How does a small protein hold on to a surface that is part greasy and part charged? On our target, a NIPSNAP domain-containing protein from Bradyrhizobium, the site mixes alanine, proline and leucine with polar and basic side chains, across a helical stretch and neighboring strands. Its partner here was an 89-residue minibinder. All the structures and binding outcomes that follow were computed, and none was measured.

The target: MAVVVQYVVKPNPGGDLAGILELAKESAGLWRKHGGKPRFWSVAVGEAGNFVFSVNFETFSAYGAAVDKLNADPAFHTWQAKRLKAGLTTLVRANMAIEIEL

The starting binder, our first working design: GINVNLNIFESGTIFLQIMVPKREEGKSDEYKEAIAIIKKDGSLEVYVSEEEDYEIVKEKFVRFVNEAKTEEEAKELAQEIAEELYREL

Every swap was in the binder, and the residues named as its contacts belong to the target.

## Design 1

We began with D29→E + E30→R + E33→V. Loop residue D29 grazed the target's L91 and V92, while E30 paired with K10 and rested on T90. E33, on strand 3, paired with R83 and leaned on L84.

The prediction placed this below the working design, with no reliable pose. Losing the salt bridges was the likely cost.

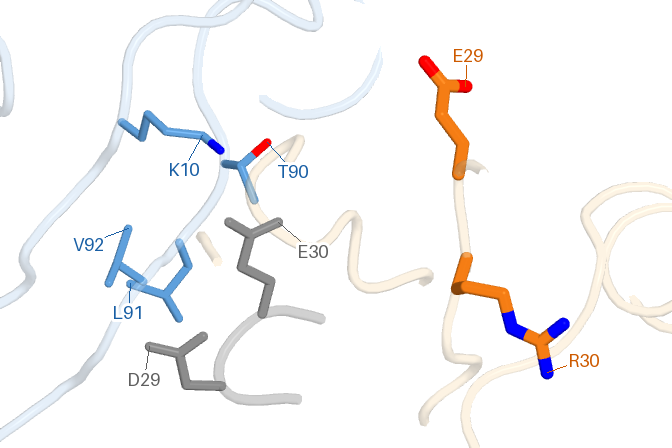
E30→R and D29→E overlaid on the earlier pose, with old side chains gray, new ones orange, and target K10, T90, L91 and V92 blue. Throughout, dashed lines are the polar contacts of just the one model drawn; the discussion ignores those that don't recur across predictions.

## Design 2

Next came F9→L + M19→E + E33→Q. F9, on strand 1, lay against target A72, P74 and H77, M19 brushed L91, and E33 held R83.

This variant was expected to lose affinity, and its contacts were uncertain. Leucine lacks a flat ring and glutamine lacks a charge, so either could have mattered.

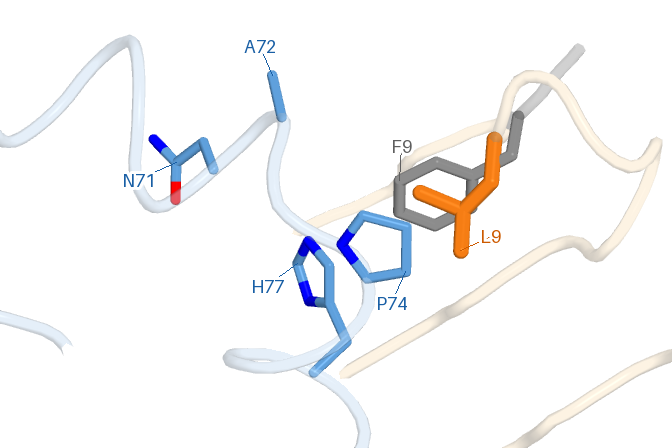
F9→L overlaid on the earlier pose, beside target N71, A72, P74 and H77.

## Design 3

In N7→D + E33→I + Y47→K, the outgoing N7 touched target H77, E33 met R83, and Y47, on strand 4, covered A81, L84 and K85.

Relative to the working design, the modelled interaction was weaker. No clear pose emerged, but lysine may have traded aromatic packing for repulsion from K85.

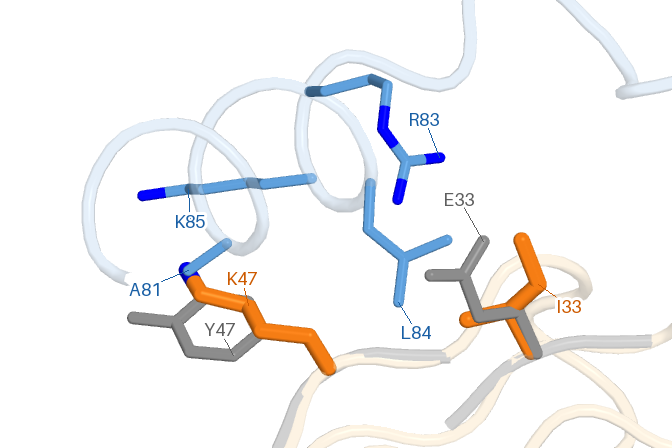
Y47→K and E33→I overlaid on the earlier pose, near target A81, R83, L84 and K85.

## Design 4

E30→K + I37→V + S49→D replaced the partner of target K10, along with residues that skimmed A81 and L84, respectively.

The binder was predicted to be looser, its placement unsettled. A lysine facing another lysine offered a plausible explanation.

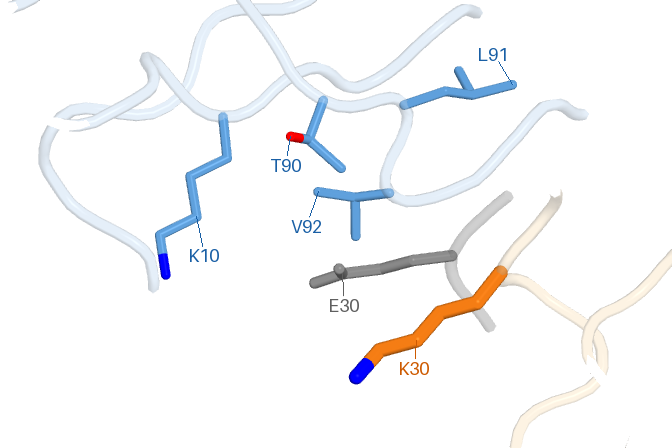
E30→K with target K10, T90, L91 and V92.

## Design 5

N7→S + S49→D altered the asparagine against target H77 and the loop serine at the fringe of L84.

Predicted binding went down, leaving no dependable geometry. Serine may have been too short to reach H77, though the added acid could also have hurt.

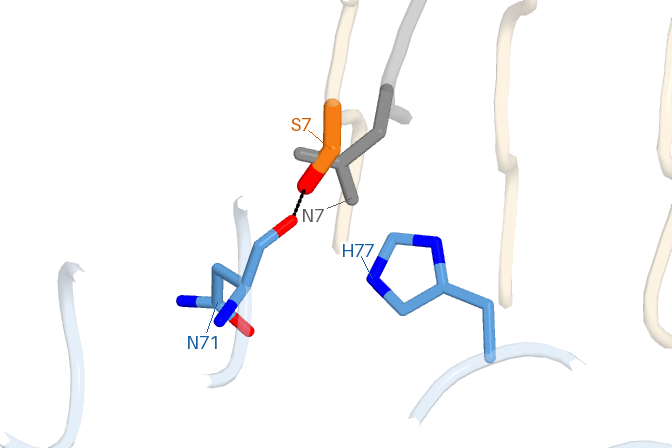
N7→S with target N71 and H77.

## Design 6

Then came I35→V + Y47→E + Y86→I. I35, on strand 3, sat against target Q80 and L84, and Y47 spanned A81, L84 and K85. Y86, in helix 2, had no lasting contact.

These swaps lowered the computed affinity. The pose was unresolved, but less nonpolar cover over L84 may have outweighed any attraction to K85.

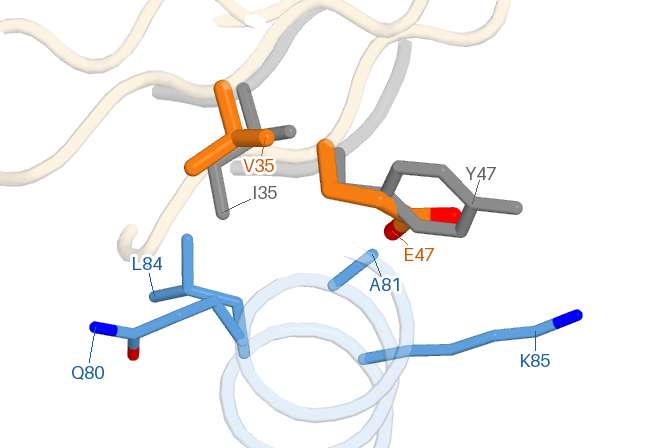
Y47→E and I35→V with target Q80, A81, L84 and K85.

## Design 7

N5→T + N7→L + E33→Y changed a faint contact with target N71, the packing against H77, and the bridge to R83.

The calculation put it beneath the working design, without a convincing pose. Tyrosine could not supply glutamate's charge, which probably contributed.

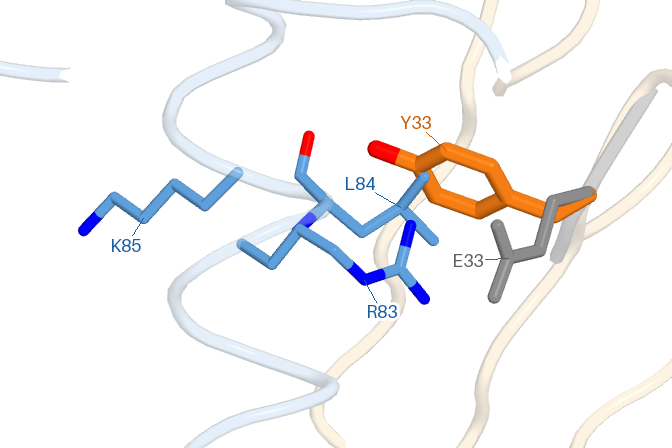
E33→Y overlaid on the earlier pose, near target R83, L84 and K85.

## Design 8

E30→W + S49→L put hydrophobic side chains where the binder's loops had paired with target K10 and grazed L84.

The variant was predicted to lose affinity, and no new packing could be established. Extra bulk apparently did not make up for the salt bridge.

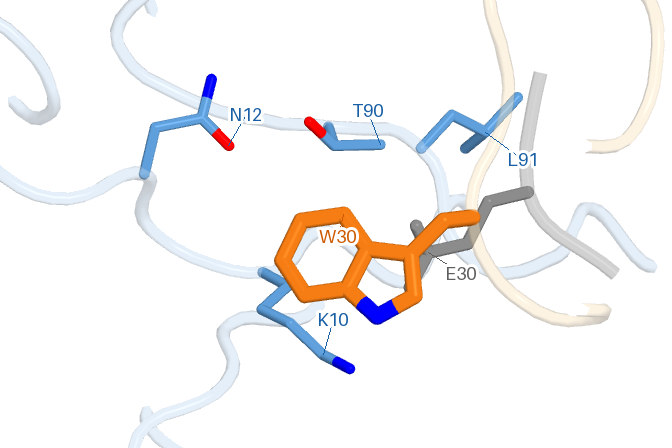
E30→W with target K10, N12, T90 and L91.

## Design 9

F9→H + E33→Y revisited the ring on target A72, P74 and H77, and the acid beside R83.

The computed interaction was weaker than the working design's, and its geometry doubtful. Histidine, smaller and more polar, may have suited that patch poorly, but the acid was lost too.

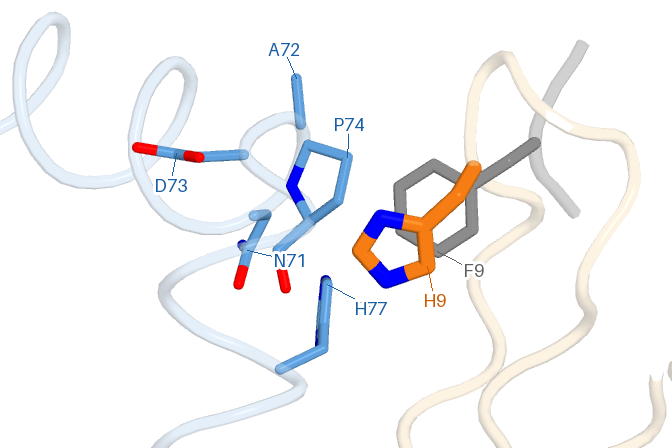
F9→H overlaid on the earlier pose, near target A72, P74 and H77.

## Design 10

F9→Y + Q17→L added a hydroxyl to that same ring and replaced a strand 2 glutamine that lightly met target Q80 and R83.

The forecast was a looser binder, with no trustworthy pose. Perhaps the hydroxyl did not fit, or leucine was ill suited to polar neighbors.

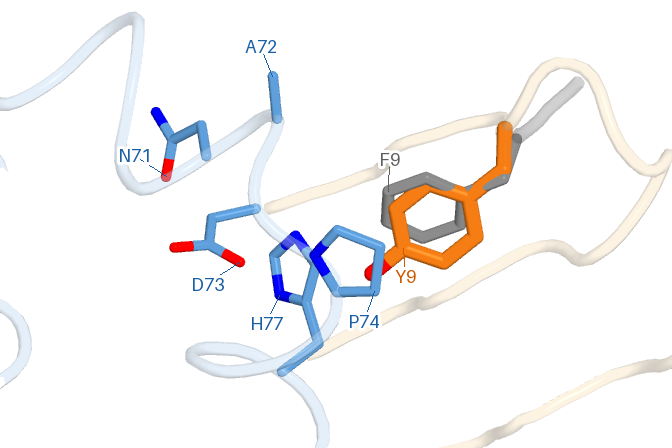
F9→Y with target N71, A72, D73, P74 and H77.

## Design 11

In F15→Y + E33→Y + Y47→I, the original F15, on strand 2, lay over target H77 and Q80, while E33 and Y47 shared L84.

Modelled binding fell, and the contacts could not be read. An added hydroxyl, a lost charge and a lost ring were all possible causes.

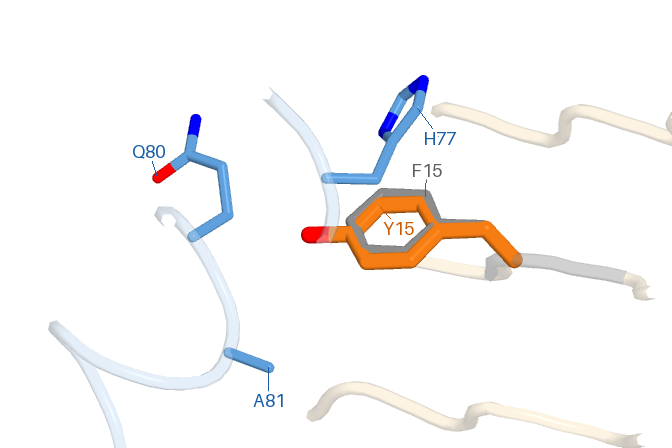
F15→Y overlaid on the earlier pose, near target H77, Q80 and A81.

## Design 12

D29→G + E30→R removed the loop acids, the first near target L91 and V92, the second paired with K10.

This reduced the expected affinity and left the pose undetermined. Arginine probably repelled K10, and glycine may have slackened the loop.

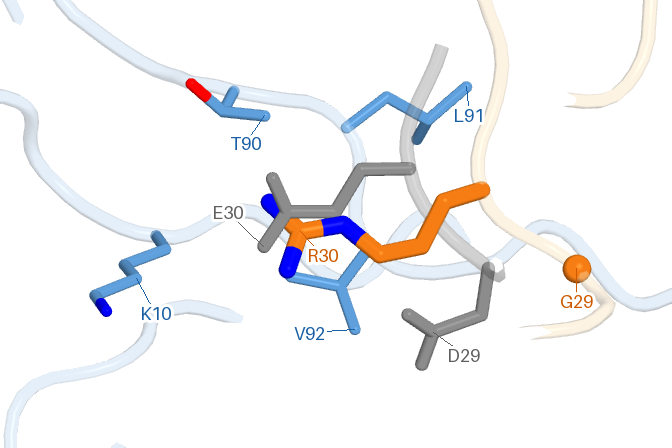
E30→R and D29→G with target K10, T90, L91 and V92.

## Design 13

F15→V + D29→T + E30→R changed those loop positions again and shrank the side chain over target H77 and Q80.

The prediction ranked it under the working design. With no firm pose, charge reversal and lost ring packing remained only suspects.

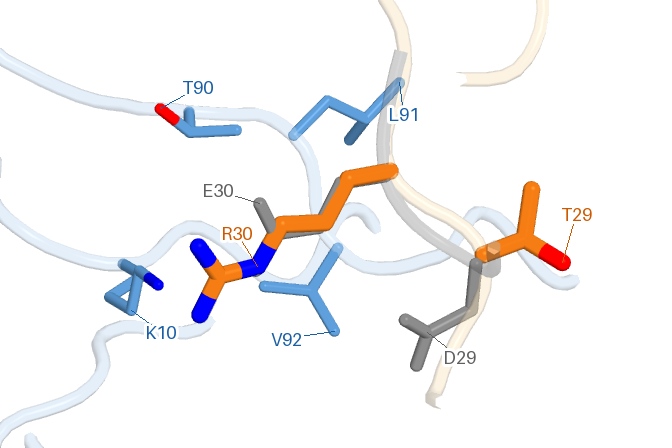
E30→R and D29→T overlaid on the earlier pose, near target K10, T90, L91 and V92.

## Design 14

F9→W + Y47→W enlarged the rings at either end of the target's helical stretch, around P74 and L84.

The variant was computed to lose affinity and could not be placed reliably. Tryptophan may have been too large at one or both sites.

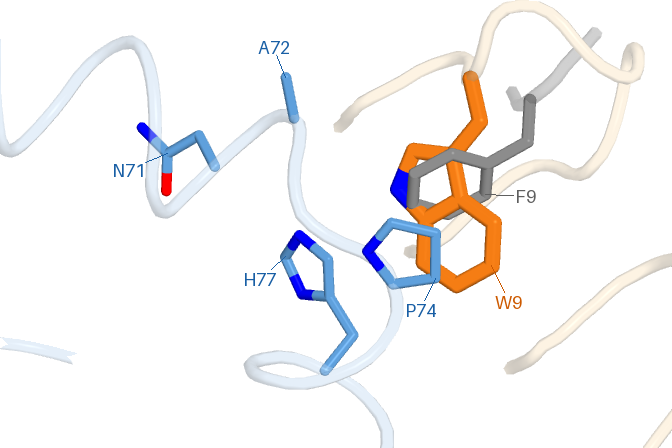
F9→W with target N71, A72, P74 and H77.

## Design 15

Q17→H + S28→G + E50→D was again built on the starting sequence. Q17 only skimmed target Q80 and R83, and loop residues S28 and E50 made no sustained contact.

The predicted interaction was far stronger, and this became the working design.

H17 now packed against target Q80. Elsewhere, binder N5 gained a hydrogen bond to N71 and I35 reached A81, while F15 lost its contact with Q80. Histidine's flat, polar ring may have suited the glutamine, but the loop swaps could also have adjusted the fit, so no single swap earned the credit.

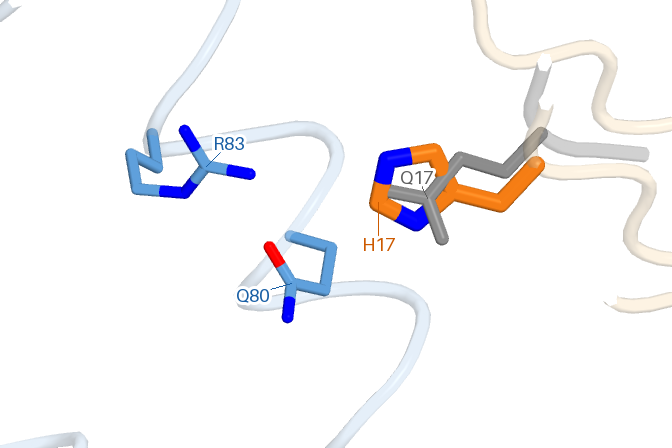
Q17→H with target Q80 and R83.

## Design 16

On that background came E25→S + E76→K, in a loop and in helix 2. Neither glutamate had touched the target consistently.

The binder was predicted to be tighter than the working design, and both swaps were kept.

Neither new residue made a lasting contact, but binder Y31 gained a backbone-to-backbone hydrogen bond with target L91. An indirect effect on loop shape or overall charge was possible, though the contacts did not reveal the cause.

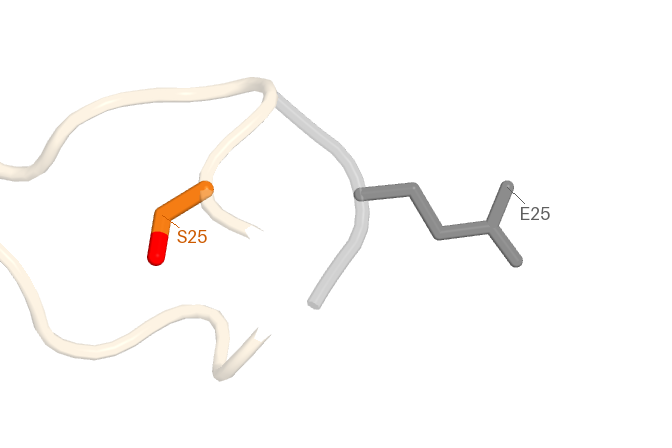
E25→S with the old binder overlaid on the new pose and no target residue near enough to draw.

## What this target wants

The best design was the last, carrying Q17→H + E25→S + S28→G + E50→D + E76→K, and it was predicted to bind far better than the start.

Its sequence: GINVNLNIFESGTIFLHIMVPKRESGKGDEYKEAIAIIKKDGSLEVYVSDEEDYEIVKEKFVRFVNEAKTEEEAKKLAQEIAEELYREL

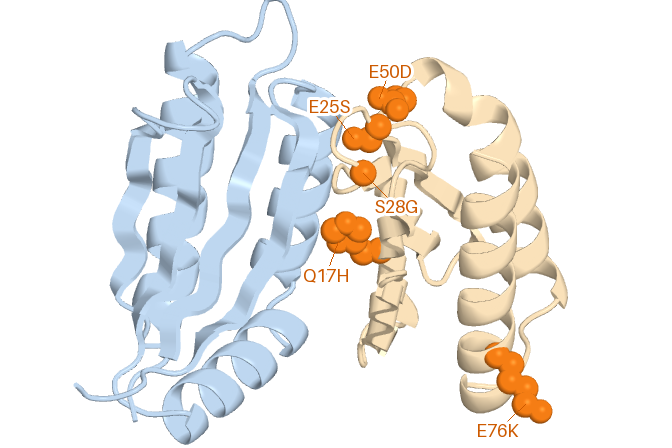
The whole final complex, with the target pale blue, the binder pale orange, and side chains changed from the start as orange spheres.

Its interface was modelled with confidence. Along the target's helical stretch, the predictions favored phenylalanine at binder position 9 against A72, P74 and H77, with binder N7 and F15 also meeting H77. They favored nonpolar I35 and aromatic Y47 over target A81 and L84, a polar ring at 17 against Q80, and an amide at 5 to bond with N71.

They also favored acids opposite the target's bases: binder E30 with K10, E33 with R83 and, in the final complex, D29 with R93. Beside these, binder Y31 bonded to the backbone of target L91 and packed against L91 and V92.

The predictions argued against removing the charge at 30 or 33, replacing N7, or altering the rings at 9, 15 and 47. Those swaps always came in groups, so each warning remained an inference. The predicted gains came from leaving those anchors in place while changing a marginal contact and residues away from the interface.